# Editing a nanobody against a Stenotrophomonas GNAT family protein

Target, a GNAT family protein from Stenotrophomonas: MQRSQLQYDNDRLLLGTFDADGILLDQLNVRLDCAHARSAELHWLHTVGCAQQRQLQATLRALCPFLFEQVGLRRVYSMLAPDASAQIVDTLHSIGFKQEGVLRDHHLDEAGWQDRQLYALTAPAWLQRQSAEN

Starting nanobody: QVQLQESGGGLVQAGGSLRLSCAASGSTSGIILMGWYRQAPGKQRELLASILRNGNANYADSVKDRFTISRDNAKNTVYLQINSLKPEDTAVYYCNSYRLTSGGEFEQYWGQGTQVTVSS

Co-folded model of the target and the binder:
């Protein structure tokens, strides 16, 4: 059985997903931008290799209605480094995120400077997908 | 468990103002979002405004120039100032809160509602 925990601090929501033994599987930081921007960044703070696509999908499917409908955000985005797991990328696509660009030389890792990919989902696009799924 | 108590509704002339209040009690430490909805007879309940604990507020386009949401975290109370009232604003106004449980679920709580009637 997996559980999620949410902490709220200023502009951040921290979600942790745990297995039945209490081991952290995944950690997601939702950073709210300034109020007039009506947007937030998703940043995955998870340990390498733990997350499964269905688990990540369930997290975003619970989170997106809250962010778009109740908090009233216009867009949610993520900047993925090369070491981001394929499960995260596949999950973003399955929820409806689309790539909007590439941030050149934006992430330093063991192989040097790497690009980051910008993915985003807007409120209109999310609402359109919810109607199609009904 | 969270209990929500609304107050401040009533009968008011068109062009007038009201200030609605909603006090939260119970397990309030997990409340992350509070808001106001309304429902007129024969219509769906609609979100008017919501506010995060840090003061970040959202408004429906139809009311953003006339309504103001605010909160007093010390009192666990949220307010809705409703100005320039029109007969179309006549509805039952509901307070709502979202609480995150220790198990990671969002729990939604509603007040009983307070009637706002705007006469022409």
């Amino acid at each position: 059985m997996q559980r999620s925990q949410l902490q709220y601090d200023n502009d951040r929501l921290l979600l942790g997903t745990f297995d039945a033994d209490g081991i952290l599987l995944d950690q997601l930081n939702v950073r709210l931008d300034c109020a007039h921007a009506r947007s937030a960044e998703l940043h995955w703070l998870h340990t390498v290799g733990c997350a499964q696509q269905r688990q990540l999908q369930a997290t975003l499917r619970a989170l997106c209605p809250f962010l778009f409908e109740q908090v009233g955000l216009r867009r949610v985005y993520s900047m993925l480094a090369p070491d981001a797991s394929a499960q995260i990328v596949d999950t973003l696509h399955s929820i409806g995120f689309k790539q909007e660009g590439v941030l050149r030389d934006h992430h330093l890792d063991e192989a040097g400077w790497q690009d980051r990919q910008l993915y985003a989902l807007t409120a209109p696009a999310w609402l359109q997908r919810q109607s199609a799924e009904n | 468990q969270v209990q929500l108590q609304e107050s401040g509704g009533g009968l008011v002339q068109a062009g007038g103002s009201l200030r609605l209040s909603c006090a939260a009690s119970g397990s309030t430490s997990g409340i992350i979002l509070m808001g106001w909805y309304r429902q007129a007879p024969g219509k769906q309940r609609e979100l008017l405004a919501s506010i995060l604990r840090n003061g970040n507020a959202n408004y429906a386009d139809s009311v953003k120039d006339r309504f103001t949401i605010s909160r007093d975290n010390a009192k666990n109370t949220v307010y809705l100032q409703i100005n320039s009232l029109k007969p179309e604003d006549t509805a039952v106004y509901y307070c709502n809160s979202y609480r995150l449980t220790s198990g990671g679920e969002f729990e939604q709580y509603w007040g009983q509602g307070t009637q706002v009637t705007v006469s022409s």

Numbering is sequential along each chain, not by antibody convention. Structures and effects alike come from computed models, not measurement.

The site spans a target helix bearing Phe66, Gln70 and Val71 and the strands and loops around Leu6, Tyr8 and Arg38. The nanobody's CDR1 and CDR3 cover Phe66, CDR2 runs from Tyr8 to Val71, and framework Tyr37 hydrogen-bonds to Gln70. Each variant is compared with the template, the best design so far.

## Arg53Lys and Leu100Glu

The short version for Arg53Lys with Leu100Glu: likely worse binding. In the template, CDR2 Arg53 lies against target Tyr8 and CDR3 Leu100 against target Leu6. The variant yields no reliable pose. A carboxylate beside a leucine may be costly, but the two edits are not separated.

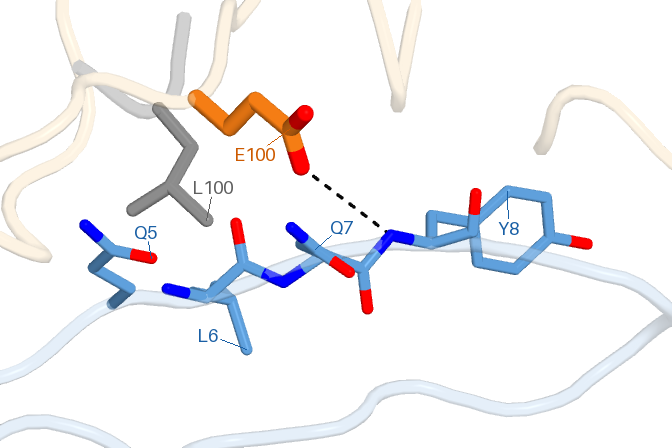
Leu100Glu near target Gln5, Leu6, Gln7 and Tyr8, with the old side chain gray, the new one orange and target residues blue. In every panel, a dashed line is a polar contact in that particular model; some don't hold up in repeat predictions, and the text doesn't count them.

## Leu100Ile and Gly103His

After Leu100Ile and Gly103His, the binder is expected to match the template's affinity. Ile100 keeps the nonpolar contact with target Leu6. His103, also in CDR3, only grazes target Ser4 and Gln5, much as glycine grazed Ser4. Neither edit is kept.

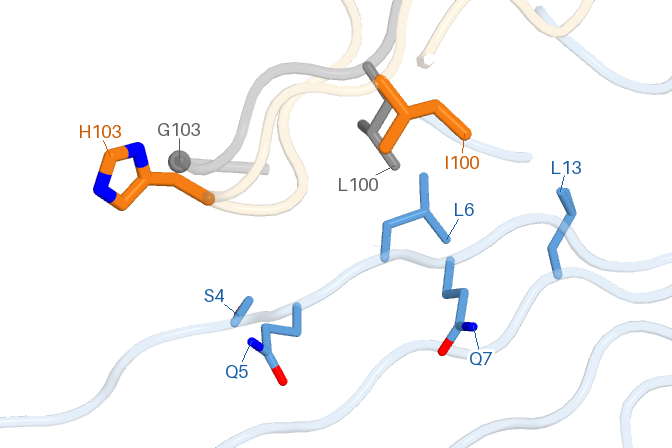
Leu100Ile and Gly103His near target Ser4, Gln5 and Leu6.

## Asn56Tyr

With Asn56Tyr, the binder is predicted to outperform the template. In CDR2, Asn56 touches target Ala35 and hydrogen-bonds to Arg38, whereas tyrosine rests on Cys34 and Val71. Binder Phe106 also gains target Ala62. The added nonpolar packing apparently outweighs the lost hydrogen bonds, which include those from binder Asn54 to target Tyr8 and binder Gly104 to target Ser4. This variant becomes the template.

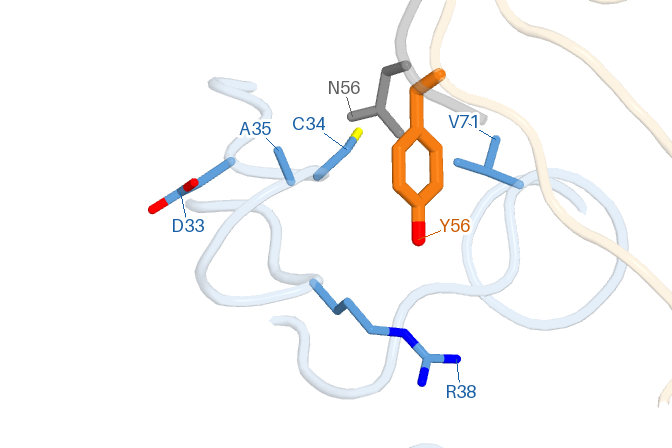
Asn56Tyr near target Cys34, Ala35, Arg38 and Val71.

## Arg53Ile and Ala57Arg

The predicted consequence of Arg53Ile with Ala57Arg is strengthened binding. Ile53 retains target Tyr8 and adds Leu6, a patch suited to an uncharged, nonpolar side chain. Binder Leu33 gains target Val71, while binder Leu100 loses Leu6. Position 57 in CDR2 has no stable contact before or after, so Ile53 is the more plausible cause, though it is not tested alone. Both edits carry forward.

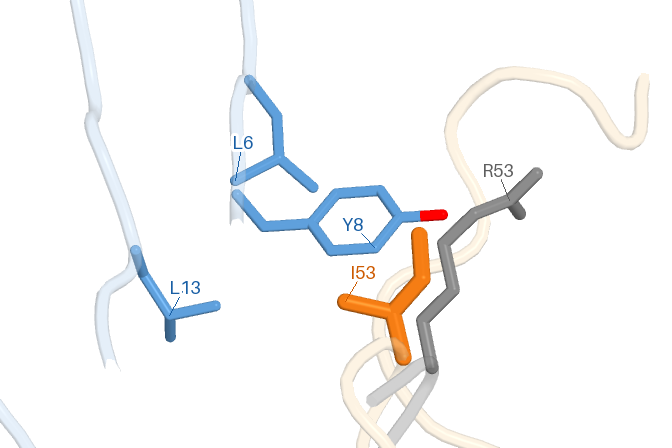
Arg53Ile near target Leu6, Tyr8 and Leu13, with the old binder laid onto the new pose.

## Tyr56Asn and Phe106Leu

The Tyr56Asn and Phe106Leu variant probably binds far less strongly. Position 56 trades target Cys34, Val71 and Leu73 for Ala35 alone. In CDR3, Leu106 holds target Phe66 but loses Ala62 and Leu63. Removing both rings seems to leave hydrophobic surface uncovered, although binder Leu100 regains target Leu6. The template stands.

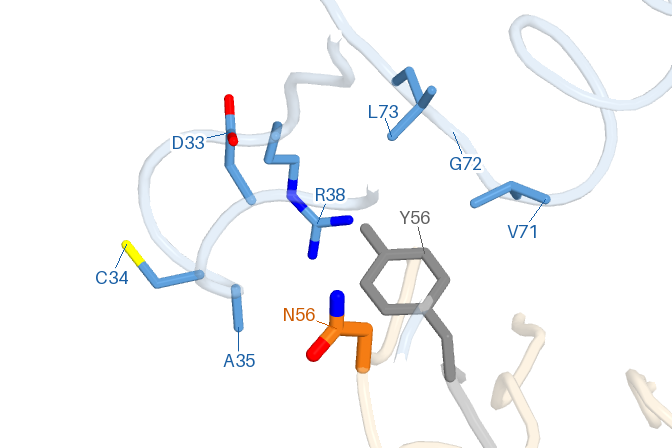
Tyr56Asn near target Cys34, Ala35, Val71 and Leu73.

## Asn54Gly and Tyr56Ile

In short, Asn54Gly with Tyr56Ile likely means much worse binding. Asn54 in CDR2 hydrogen-bonds to the backbone of target Asp9 and Asn10, whereas glycine merely brushes Tyr8. Ile56 keeps target Cys34 but misses Val71 and Leu73. Either loss could be responsible, and a new backbone hydrogen bond from binder Arg57 to target Arg38 does not rescue the variant.

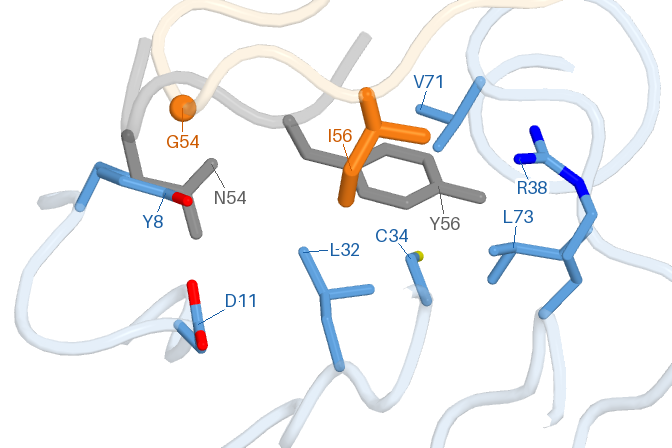
Asn54Gly and Tyr56Ile near target Tyr8, Cys34, Val71 and Leu73.

## Asn54Arg

After Asn54Arg, the binder is expected to lose much affinity relative to the template. Arginine touches target Asp9 but forms no salt bridge, and it gives up both the backbone hydrogen bonds and the packing on Tyr8 and Asn10. The long, charged side chain probably fits this turn poorly, despite the nearby aspartates.

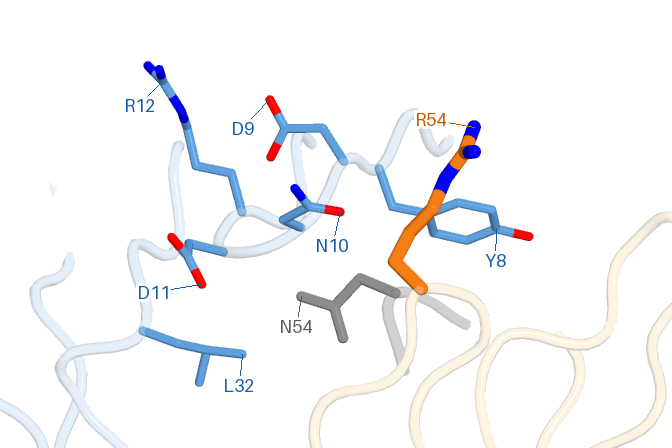
Asn54Arg near target Tyr8, Asp9, Asn10 and Asp11.

## Asn58Glu and Tyr98Gln

Carrying Asn58Glu and Tyr98Gln, the binder is predicted to underperform the template by a wide margin. CDR2 Asn58 sits against target Val71 and Gly72, and CDR3 Tyr98 against Phe66 and Gln70. No dependable pose emerges for the variant. A charge at the helix end or a polar amide beside Phe66 could each be unfavorable.

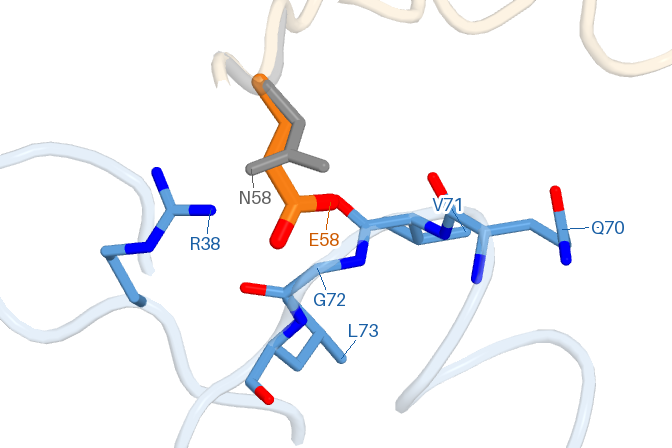
Asn58Glu near target Arg38, Val71 and Gly72, with the variant laid onto the earlier design's pose.

## Leu33Thr

The modelled consequence of Leu33Thr is greatly weakened binding. This CDR1 leucine lies across target Phe66, Gln70 and Val71, and with threonine the complex cannot be placed with confidence. A shorter, more polar side chain presumably fails to cover this central patch.

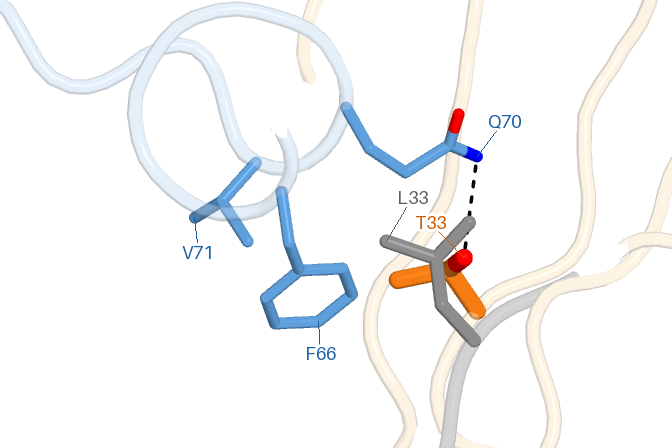
Leu33Thr near target Phe66, Gln70 and Val71.

## Ser50Thr and Leu100Tyr

The Ser50Thr and Leu100Tyr variant probably binds far more strongly. Thr50 in CDR2 preserves serine's hydrogen bond to the target Gln70 backbone. Leu100 only skims target Leu6 and Leu15, whereas tyrosine lies against Gln5, Leu15 and Gly16. It hydrogen-bonds to Thr17 and the Gly16 backbone, and through its own backbone to Gln5.

A ring tipped with a hydroxyl suits this partly polar strand surface, so the contacts point to Tyr100, although no variant isolates it. Binder Tyr56 also gains target Ala35 and Arg38, and the backbone of binder Arg57 bonds to Arg38. Both edits enter the template.

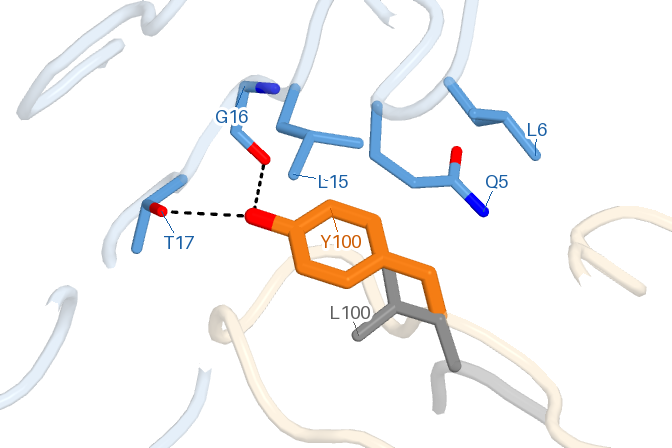
Leu100Tyr near target Gln5, Leu15, Gly16 and Thr17.

## Ile53Trp

The short version for Ile53Trp: likely worse binding. Tryptophan reaches beyond target Tyr8 to Asp9, Arg12, Leu13 and Leu32, and hydrogen-bonds to the Asp9 backbone. However, binder Leu52 loses target Leu13 and Phe66, and binder Asn54 loses its bond to Asp9. The bulky ring appears to win contacts at its neighbors' expense.

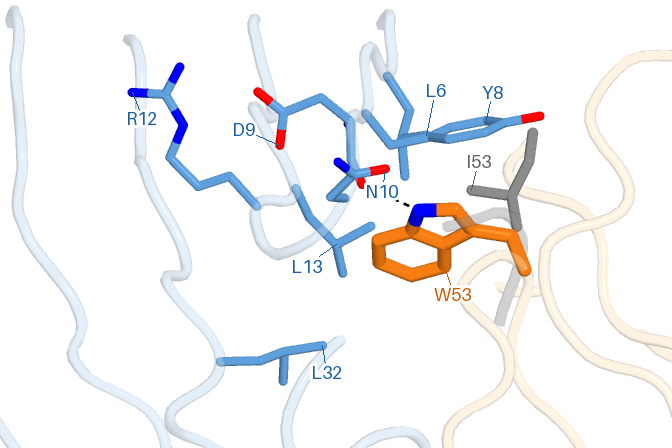
Ile53Trp near target Tyr8, Asp9, Arg12, Leu13 and Leu32.

## Asn54Thr

After Asn54Thr, the binder's computed affinity is on a par with the template's. Threonine drops the hydrogen bonds to the target Asp9 and Asn10 backbone, but stays against Asn10 and adds Leu13 and Leu32. Packing by a compact side chain can apparently stand in for those bonds. The template keeps Asn54.

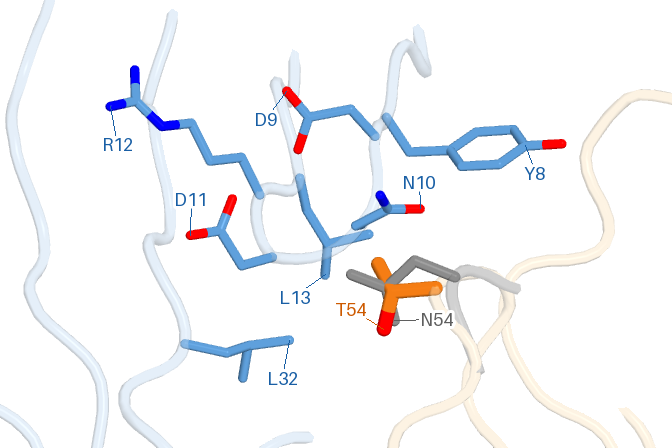
Asn54Thr near target Asp9, Asn10, Leu13 and Leu32.

## Leu52Arg

With Leu52Arg, the binder is predicted to fall far short of the template. Leu52 in CDR2 sits among target Leu13, Phe66 and Val71, and the variant has no trustworthy pose. Burying a charge in this hydrophobic cluster is the likely penalty.

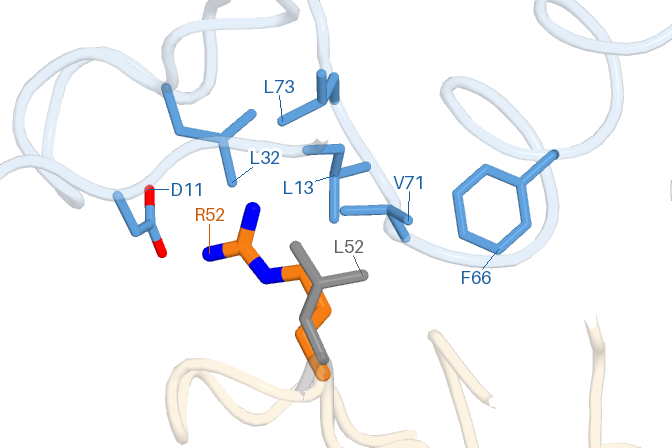
Leu52Arg near target Leu13, Phe66 and Val71.

## Tyr56Asn and Tyr100Leu

The expected consequence of Tyr56Asn with Tyr100Leu is sharply weakened binding. The reversions remove one ring from target Leu32, Ala35, Arg38, Val71 and Leu73, and another from Gln5 and the Leu15 to Thr17 strand. The pose becomes uncertain. This agrees with the earlier gains but does not apportion the loss.

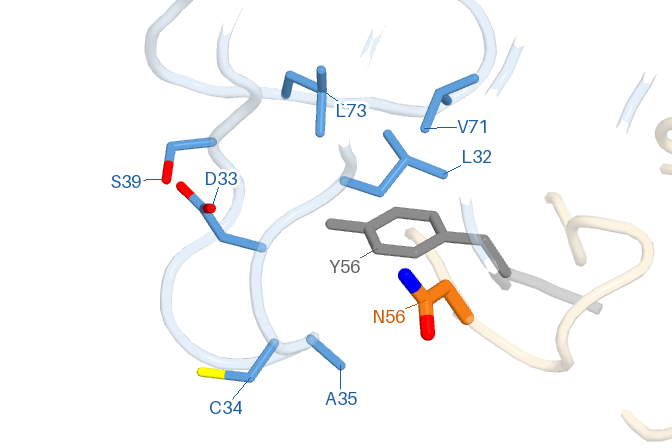
Tyr56Asn near target Leu32, Ala35, Val71 and Leu73.

## Tyr98Ala

The Tyr98Ala variant probably binds about as strongly as the template. Alanine still touches target Phe66 but loses the packing and hydrogen bond with Gln70. Binder Asn96 and Gln108 now bond to Gln70, which may compensate. The ring thus looks dispensable, suggesting that its removal alone does not explain the Asn58Glu and Tyr98Gln result. Tyr98 stays in the template.

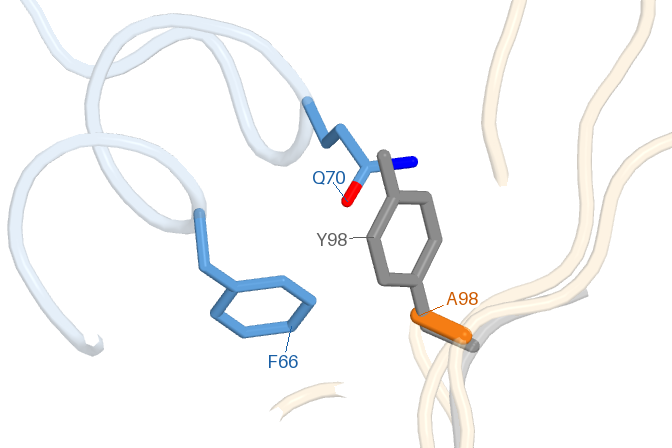
Tyr98Ala near target Phe66 and Gln70.

## Tyr56Arg and Tyr98Phe

In short, Tyr56Arg with Tyr98Phe likely leaves binding unchanged. Phe98 keeps target Phe66 and Gln70, without the hydrogen bond. Arg56 retains target Leu32 and Ala35 and bonds to the Asp33 backbone, but leaves Arg38, Val71 and Leu73. Binder Arg57 and Asn58 also lose their bonds to target Arg38. Arginine's long chain may partly replace the ring, but the contacts do not fully explain the parity. Neither edit is kept.

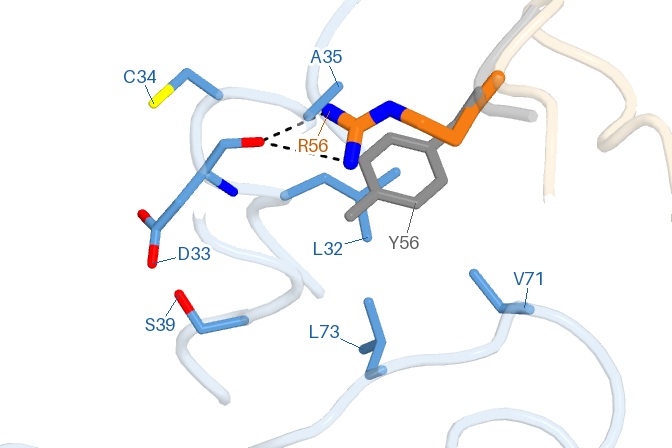
Tyr56Arg near target Leu32, Asp33, Ala35, Val71 and Leu73.

## The final design and the target's preferences

The best design carries Ser50Thr, Arg53Ile, Asn56Tyr, Ala57Arg and Leu100Tyr. Its modelled interface is confident, and it is predicted to bind far better than the starting nanobody.

Final sequence: QVQLQESGGGLVQAGGSLRLSCAASGSTSGIILMGWYRQAPGKQRELLATILINGYRNYADSVKDRFTISRDNAKNTVYLQINSLKPEDTAVYYCNSYRYTSGGEFEQYWGQGTQVTVSS

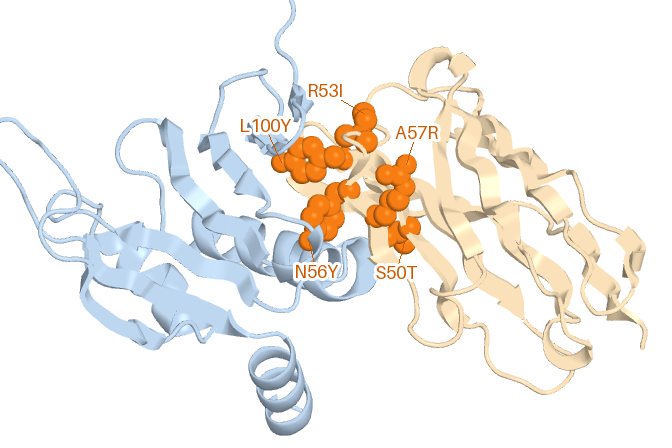
The final complex, with the target pale blue, the binder pale orange and side chains that differ from the start as orange spheres.

The predictions favor a hydrophobic center, with binder Leu33, Leu52 and Phe106 covering the target surface around Phe66 and Val71. Binder Tyr37 and Thr50 supply hydrogen bonds to target Gln70 beside it.

On the flanks, they favor tyrosine at binder position 100, where it can both pack and hydrogen-bond along target Leu15 to Thr17, and a large side chain at 56, with tyrosine best supported and arginine tolerated alongside Phe98. Position 53 suits a mid-sized nonpolar residue against target Tyr8, and 54 a compact asparagine or threonine. Position 98 accepts alanine as well as a ring.

The edits to avoid are a short polar residue at binder position 33, arginine at 52 or 54, and tryptophan at 53. Glutamate at 58 or 100, glycine at 54, isoleucine at 56 and leucine at 106 are also suspect, though each appears only with a second edit.